# Substitutions in a minibinder against a Deinococcus Holliday junction resolvase

The target was a Holliday junction resolvase from Deinococcus, possibly a single domain of it: MPVNGCLKGKEGEREVARALTALGHPAERGQQHAGGQDSPDVKCPSLNRFHLEVKFTKTCQLFSTKRLAEWDAQAKRDAGPQQVPVVVHRWNGQTTWWCRVLRPGREPVLLSLESFVREADQWGRA

The starting design was an 83-residue minibinder: MTPEEKLEEKLEYFMKNVKVSVKDLSEALKSYVESNGGLKAVKVIIKFFARRVAKSKDKQTKEYDEEILKFAKELKKEIEKKQ

Structure prediction before any mutation:
């Protein structure tokens, strides 16, 4: 049975997929698989150089050192070897999704989802 | 440590370790202020960036920080009008 936290995580993934589709990159929520197999949270073929790690929380975590370190580490673990990890974050009371782009050996970059999509070629290079 | 001191510490870490445009940082700070601490948070942000401007020796960094400071002061005015 889904729990409230599980439903909110799935809703965040659907929202990101809708936002990407509206920005010209057809996307959908990834299918859940038994056994905890790694499946992309968001399937978006035109942005497949990226692993999108969706985090929808109660409060803003953009400046939370510990939480962001945990999320970055998870995104890096879950990304494939040729993917750039991206943490995609929103919180209650806000509609803008924020991206942390985690290129190897470089400082994290923060930008809105809209800017990320428009500049995706720049961020897809390691 | 006070909540204000904690925010200052987080901002110090963020500014040293994260690359972000003036536009995106301004919008992120607005979003943060609207959901966390409101007037108290924006006052800390103003104080933080005012100190950075005062201490800056690099023209490019100073101009960046001045833009954020200007935005934060306008945001404070917006919050005060809604009260």
């Amino acid at each position: 049975m889904p729990v409230n936290g599980c439903l909110k995580g799935k809703e965040g993934e659907r929202e990101v997929a809708r936002a990407l589709t509206a920005l010209g990159h057809p996307a959908e929520r990834g299918q859940q698989h038994a056994g905890g197999q790694d499946s992309p949270d968001v399937k978006c073929p035109s942005l497949n150089r990226f692993h999108l790690e969706v985090k929808f929380t109660k409060t803003c975590q953009l400046f939370s050192t510990k939480r962001l370190a945990e999320w970055d580490a998870q995104a890096k673990r879950d990304a494939g070897p040729q993917q750039v990890p991206v943490v995609v974050h929103r919180w209650n009371g806000q509609t803008t999704w924020w991206c942390r782009v985690l290129r190897p050996g470089r400082e994290p970059v923060l930008l809105s989802l809209e800017s990320f999509v428009r500049e995706a070629d720049q961020w897809g290079r390691a | 440590m006070t909540p204000e001191e904690k925010l200052e510490e987080k901002l110090e870490y963020f500014m040293k370790n994260v690359k972000v445009s003036v536009k995106d940082l301004s919008e992120a700070l607005k979003s943060y202020v609207e959901s966390n601490g409101g007037l108290k948070a924006v006052k800390v942000i103003i104080k933080f960036f005012a100190r950075r401007v005062a201490k800056s020796k690099d023209k490019q960094t100073k101009e960046y920080d001045e833009e954020i400071l200007k935005f934060a002061k306008e945001l404070k005015k917006e919050i005060e009008k809604k009260q």

The site comprised the target's Lys58 to Thr65 region, strand residues including Trp91, Trp98 and Arg100, the loop residue Gln94, and the stretch from Glu107 to Ser112. The binder met it with helix 1, helix 2 and the loop between them. All structures and outcomes here were computed, with binding predicted by scoring modelled interfaces, and nothing was measured. Each candidate was built from, and compared with, the template, meaning the best design up to that point. Substitutions always refer to the binder.

## Lys19Thr

Lys19Thr was predicted to improve binding. In the binder's loop, Lys19 had formed main-chain hydrogen bonds with target Pro108 and Leu110 and rested against Val109. Threonine kept all of this and added hydrogen bonds to target Glu107 through both backbone and side chain. A short, β-branched residue suits an extended backbone, and its hydroxyl probably helped fasten the pairing. This candidate became the template.

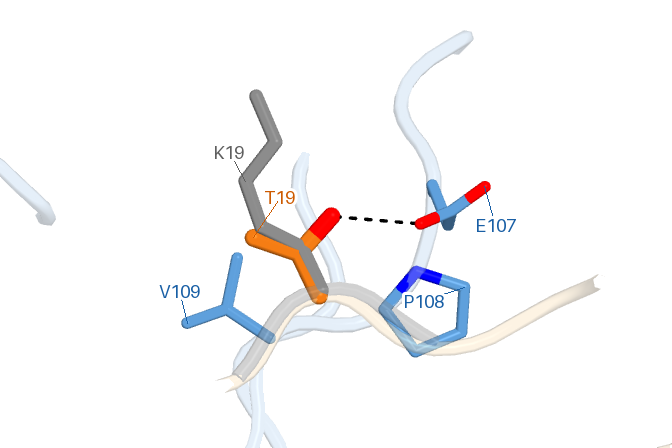
Lys19Thr beside target Glu107, Pro108 and Val109, with the old side chain gray, the new one orange and target residues blue. In every panel, a dashed line is a polar contact in that particular model; the text counts only contacts that most of the models share.

## Ala28Thr

With Ala28Thr, predicted binding was much weaker. The alanine, in helix 2, lay against target Trp98. Threonine reached Phe63 as well, but binder Ser31 lost its hydrogen bond to target Gln94. A branched, partly polar side chain may have fitted poorly between the aromatic rings.

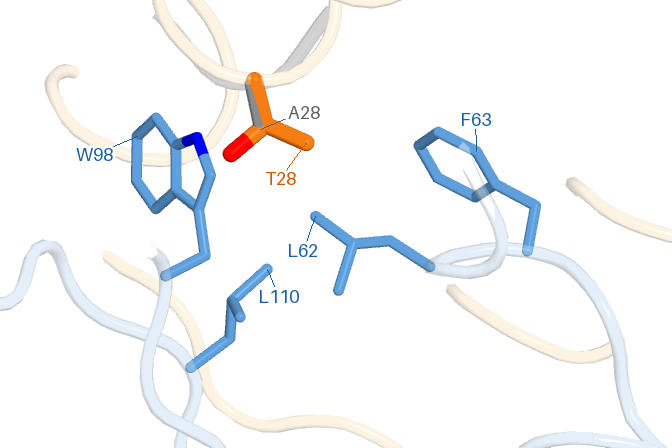
Ala28Thr among target Leu62, Phe63, Trp98 and Leu110.

## Phe14Ile

The modelled interface deteriorated sharply with Phe14Ile. From helix 1, the phenylalanine had spanned target Phe63 and Leu110, whereas isoleucine reached only Phe63. Binder Leu11 also came away from Phe63, and binder Tyr32 from target Cys60, so the disturbance extended to both helices.

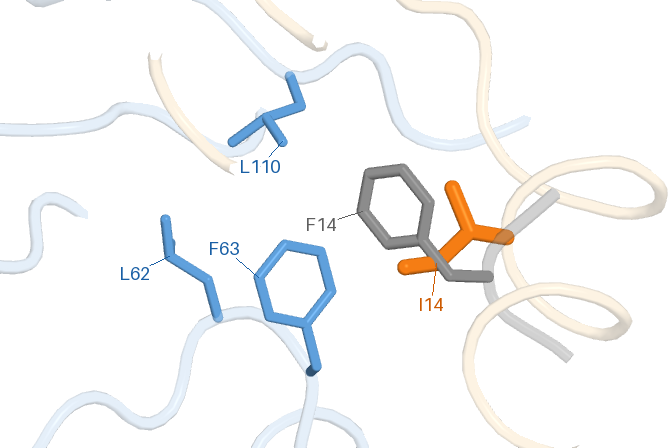
Phe14Ile with target Leu62, Phe63 and Leu110.

## Leu25Met + Glu27Lys + Asn36Leu

Leu25Met + Glu27Lys + Asn36Leu ranked worse. All lay in helix 2. Methionine only grazed target Phe63, as leucine had, and lysine took over the glutamate's contact with Trp98. Leu36 sat more firmly against target Thr59 and Cys60 than asparagine had, and binder Ser35 gained packing against Trp91. These contacts did not explain the decline, and no single substitution could be blamed.

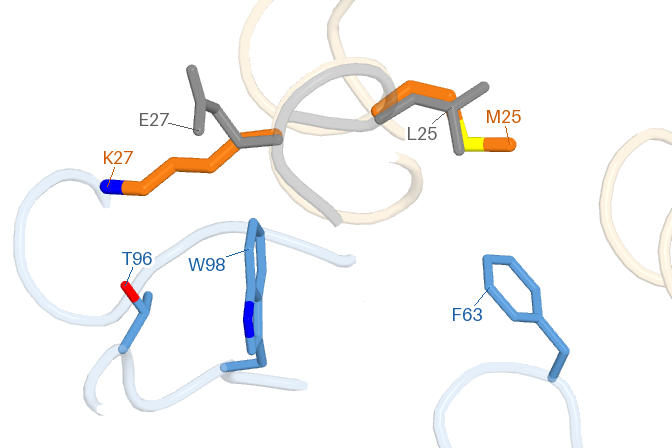
Glu27Lys and Leu25Met near target Phe63, Thr96 and Trp98.

## Ala28Val + Leu29Arg + Ser31Gly

Ala28Val + Leu29Arg + Ser31Gly was predicted to impair binding severely, and the binder could not be placed reliably. In the template, Ala28 met target Trp98, Leu29 met Phe63, and Ser31 lay against Trp91 while hydrogen-bonding to Gln94. Crowding at position 28 or a charge beside Phe63 could have been responsible, but the effects were not separable.

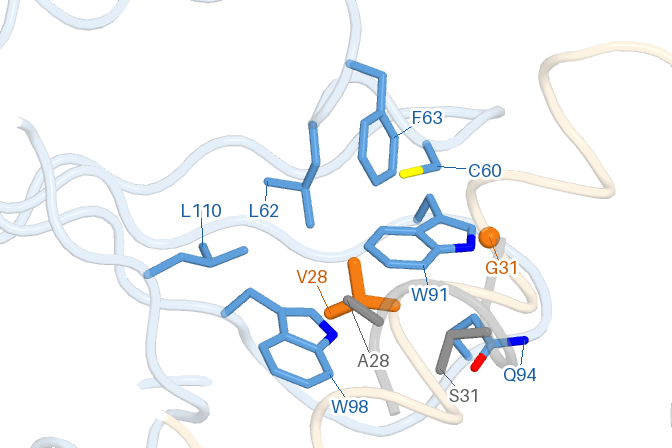
Ala28Val and Ser31Gly with target residues including Phe63, Trp91, Gln94 and Trp98.

## Ile46Val

Ile46Val left predicted binding essentially unchanged. Neither side chain at this helix 3 position made persistent contact with the target, and the template was retained.

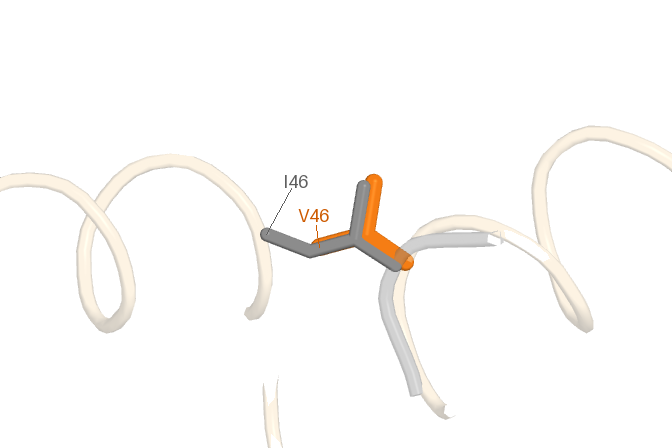
Ile46Val, with no target residue close enough to be drawn.

## Leu25Val

Leu25Val ranked far worse. The leucine had only brushed target Phe63; valine brushed Trp98 instead, and the binder shifted. Binder Tyr13 gained a hydrogen bond to target Arg100, Phe14 reached Leu62 and Val18 settled against Leu110, but Thr19 lost its hydrogen bonds to Glu107 and Pro108. Leu25 apparently helped set the binder's orientation despite its slight direct contact.

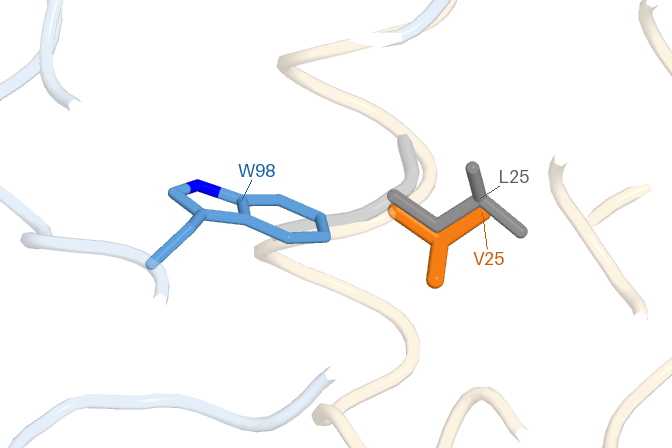
Leu25Val near target Trp98, with the old binder laid onto the new pose.

## Phe14Val

Phe14Val ranked about level with the template, which stayed in place. Like isoleucine, valine kept target Phe63, gave up Leu110 and cost binder Leu11 its contact. This time, however, binder Asp24 left Trp98 and hydrogen-bonded to target Ser115 and the Ser112 backbone, while Ser35 packed against Trp91. Those gains may have compensated. Loss of the aromatic ring alone could not account for the isoleucine result.

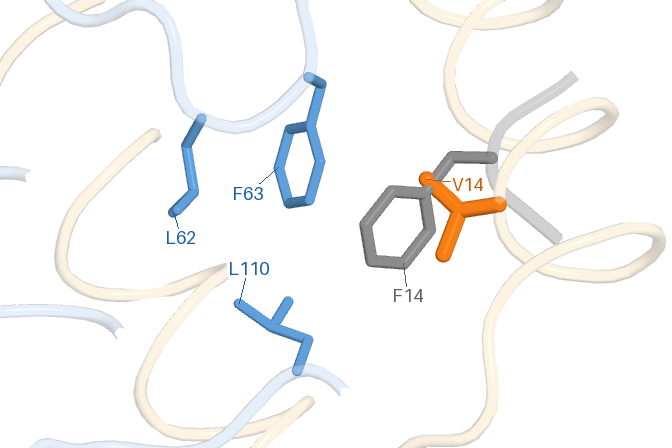
Phe14Val with target Leu62, Phe63 and Leu110.

## Tyr13Ile

The modelled interface was neither better nor worse with Tyr13Ile, which was not carried forward. Both helix 1 side chains leaned on target Thr65, suggesting that this contact needed neither a ring nor a hydroxyl.

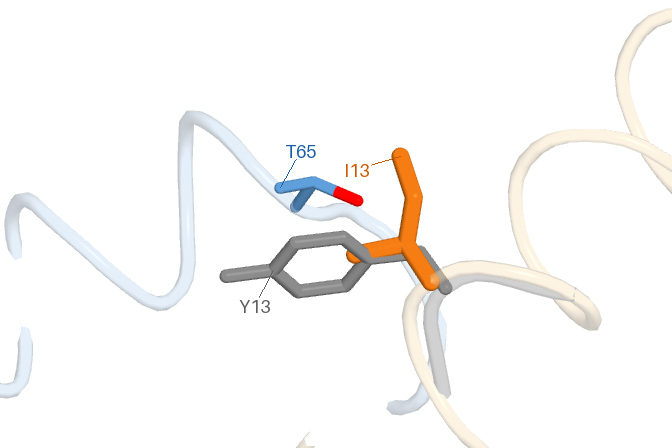
Tyr13Ile beside target Thr65.

## Lys10Leu + Phe14Leu + Ser35Asn

Predicted binding was far weaker with Lys10Leu + Phe14Leu + Ser35Asn, and no dependable binding arrangement emerged. Lys10 and Phe14 had both contacted target Phe63, Phe14 also met Leu110, and Ser35 had hydrogen-bonded to Trp91. With both helices altered at once, the cause remained unresolved.

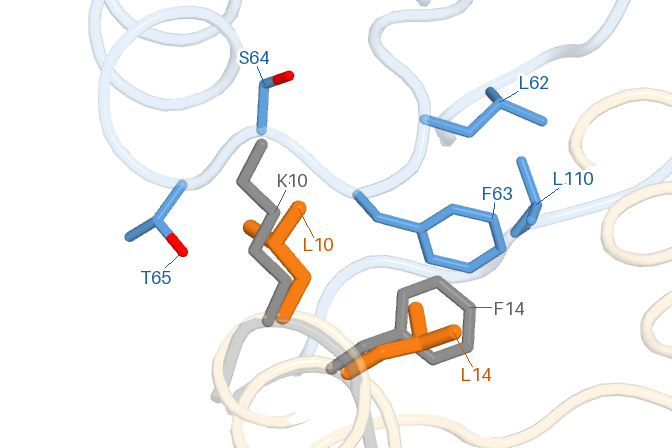
Phe14Leu and Lys10Leu near target Phe63, Thr65 and Leu110, with the variant laid onto the earlier design's pose.

## Leu25Ala

Leu25Ala was predicted to impair binding greatly. As with valine, a marginal contact with target Phe63 gave way to one with Trp98, and the binder moved. Binder Lys10 hydrogen-bonded to the Phe63 backbone, Val20 reached Trp98 and Ala28 reached Trp91, but Leu11 left Phe63 and Thr19 lost its bonds to Glu107. Both shorter residues thus displaced the loop, implying that position 25 needed enough length to brace the arrangement.

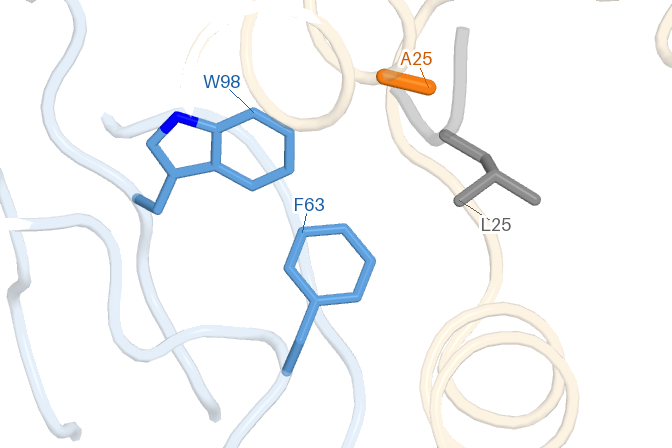
Leu25Ala with target Phe63 and Trp98.

## Ala28Tyr

With Ala28Tyr, the modelled interface deteriorated markedly. Where alanine had met only target Trp98, tyrosine also contacted Leu62, Phe63 and Leu110 and hydrogen-bonded to the Leu62 backbone. Binder Asp24 left Trp98 and bonded to Ser115, and Ser35 gained packing against Trp91. More contact did not mean a better fit: taken with threonine, this suggested little room for anything larger than alanine.

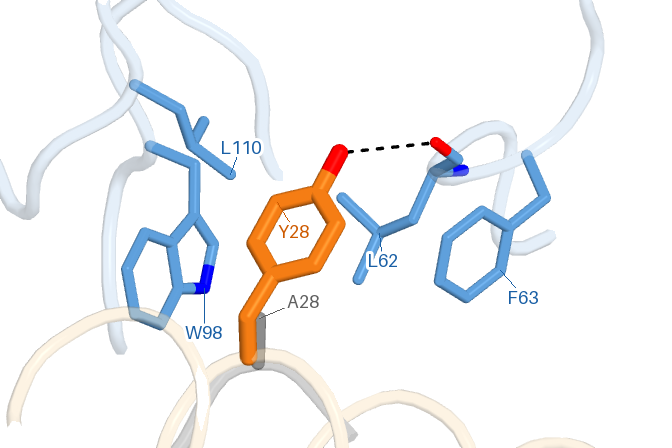
Ala28Tyr among target Leu62, Phe63, Trp98 and Leu110.

## Val18Ser

Val18Ser ranked much worse. This loop valine had skimmed target Arg100, Glu107, Pro108 and Leu110. Serine no longer reached Leu110, and neighbouring Thr19 lost its side-chain hydrogen bond to Glu107, although binder Leu25 closed in on Phe63. Removing the β-branch may have loosened the loop's extended conformation.

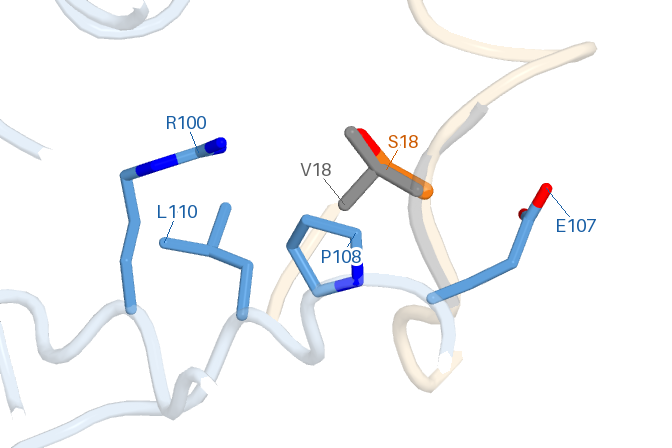
Val18Ser near target Arg100, Glu107, Pro108 and Leu110.

## Lys10Glu + Glu27Tyr + Leu29Met

Lys10Glu + Glu27Tyr + Leu29Met made no appreciable difference to predicted binding and was not adopted. Positions 10 and 29 still met target Phe63, position 27 still met Trp98, and binder Leu25 drew closer to Phe63. The contacts survived even a charge reversal, so they probably relied on side-chain carbon atoms, though opposing effects could have cancelled.

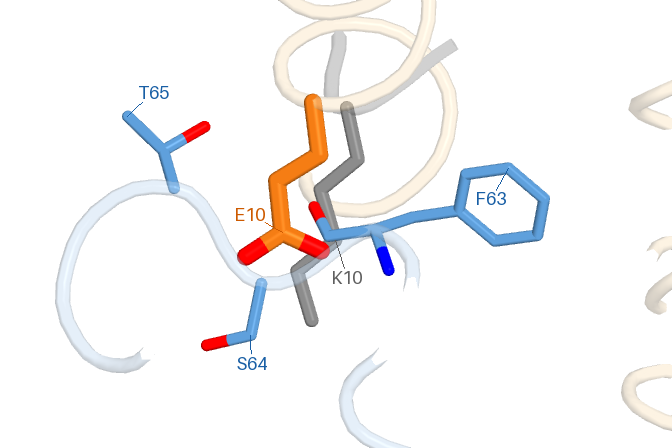
Lys10Glu beside target Phe63, Ser64 and Thr65.

## Leu11His + Ala28Val + Ser31Gly

Leu11His + Ala28Val + Ser31Gly ranked far worse, with no trustworthy placement of the binder. Leu11 had lain against target Phe63, Ala28 against Trp98, and Ser31 against Trp91 and Gln94. Valine again enlarged position 28, while histidine brought polarity to a hydrophobic contact. Either was a plausible cause, and the glycine's part was not isolated.

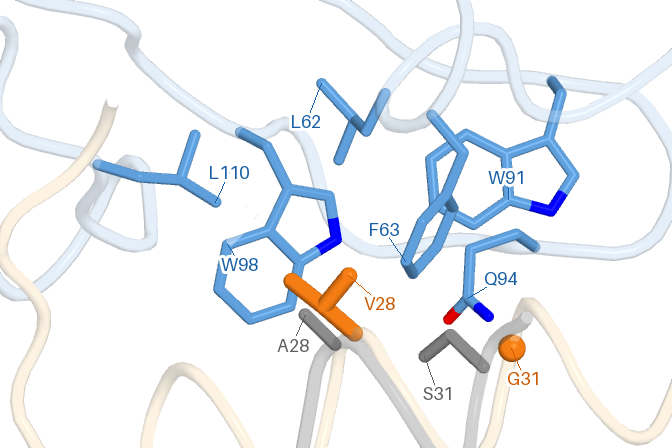
Ala28Val and Ser31Gly with target residues including Phe63, Trp91, Gln94 and Trp98.

## Val18Ile

Predicted binding held steady with Val18Ile, so the template stayed. Isoleucine turned the valine's glancing contacts with target Pro108 and Leu110 into firmer packing. Keeping the β-branch seemed sufficient, and the extra carbon brought no evident benefit.

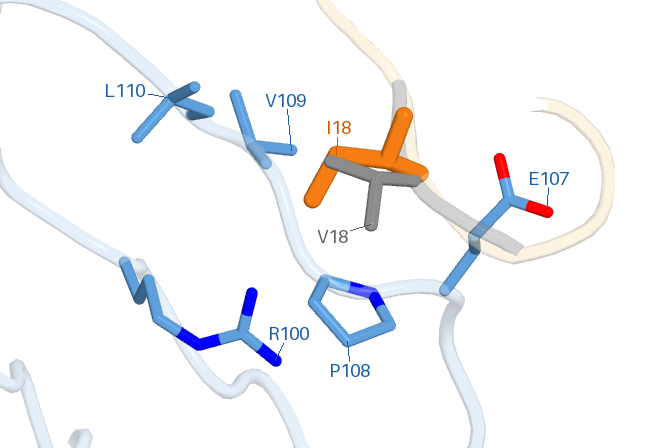
Val18Ile alongside target Arg100, Glu107, Pro108, Val109 and Leu110.

## Leu7Phe + Val18Thr + Ser31Gly

The modelled interface improved with Leu7Phe + Val18Thr + Ser31Gly, which became the template. Leu7, in helix 1, had made no lasting target contact, whereas phenylalanine reached Phe63. Thr18 retained the β-branch and the valine's light contacts. Gly31 gave up the hydrogen bond to target Gln94 and only skimmed Cys60, Trp91 and Gln94.

Binder Leu25 and Ala28 now packed against Phe63 too, and Ser35 exchanged its hydrogen bond to Trp91 for one to the Cys60 backbone. Fuller enclosure of Phe63 was a plausible source of the gain, but no substitution could be credited alone. Gly31 was evidently tolerable here, which pointed suspicion toward its partners in the earlier combinations.

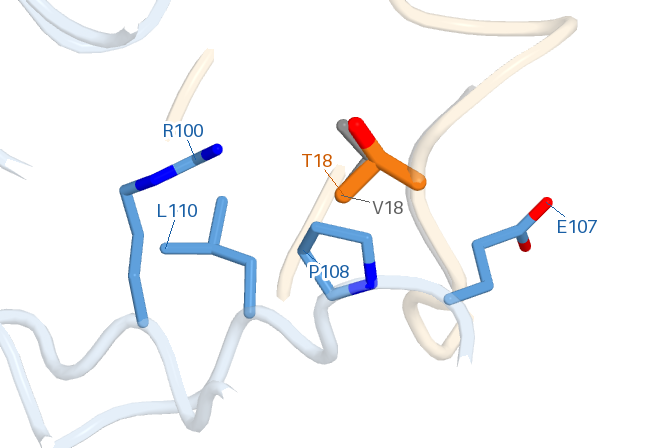
Val18Thr near target Arg100, Glu107, Pro108 and Leu110.

## The resulting design

The best design overall carried Leu7Phe + Val18Thr + Lys19Thr + Ser31Gly: MTPEEKFEEKLEYFMKNTTVSVKDLSEALKGYVESNGGLKAVKVIIKFFARRVAKSKDKQTKEYDEEILKFAKELKKEIEKKQ

It ranked far better than the starting design, and its interface was predicted with confidence.

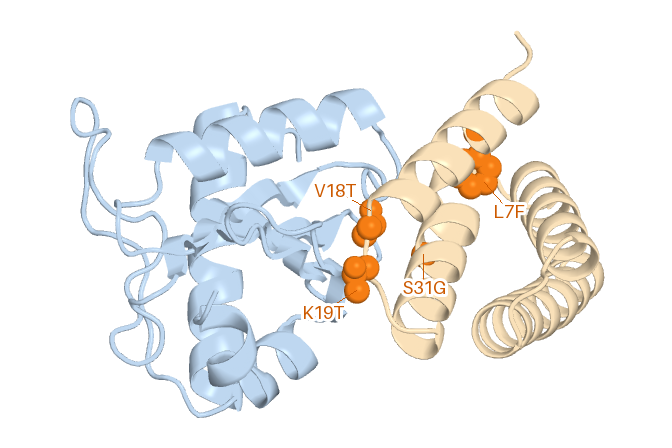
The whole final complex, with the target pale blue, the binder pale orange and side chains that differ from the start as orange spheres.

## What the target wants from a binder

The predictions favored a largely hydrophobic enclosure of target Phe63, formed by binder Phe7, Lys10, Leu11, Phe14, Leu25, Ala28, Leu29 and Tyr32. Position 25 did best with leucine, and position 28, beside target Trp98, with a side chain as small as alanine. Phe14 also bridged to Leu110; valine was tolerated there, but isoleucine was not.

In the loop, the predictions favored main-chain pairing with target Pro108 and Leu110, threonine at position 19 to engage Glu107, and a β-branched residue at 18. Along helix 2, Asp24 and Glu27 lay against target Trp98, while the small polar side chains of Ser35 and Asn36 hydrogen-bonded to the Cys60 backbone. Positions 10, 13, 27 and 46 appeared more permissive.

The changes to avoid, on these predictions, were enlarging position 28, shortening position 25 and placing serine at 18. Polar replacements for Leu11 or Leu29 were also suspect, though tested only in combination. New contacts generally failed to pay when they came at the cost of the loop's hydrogen bonds.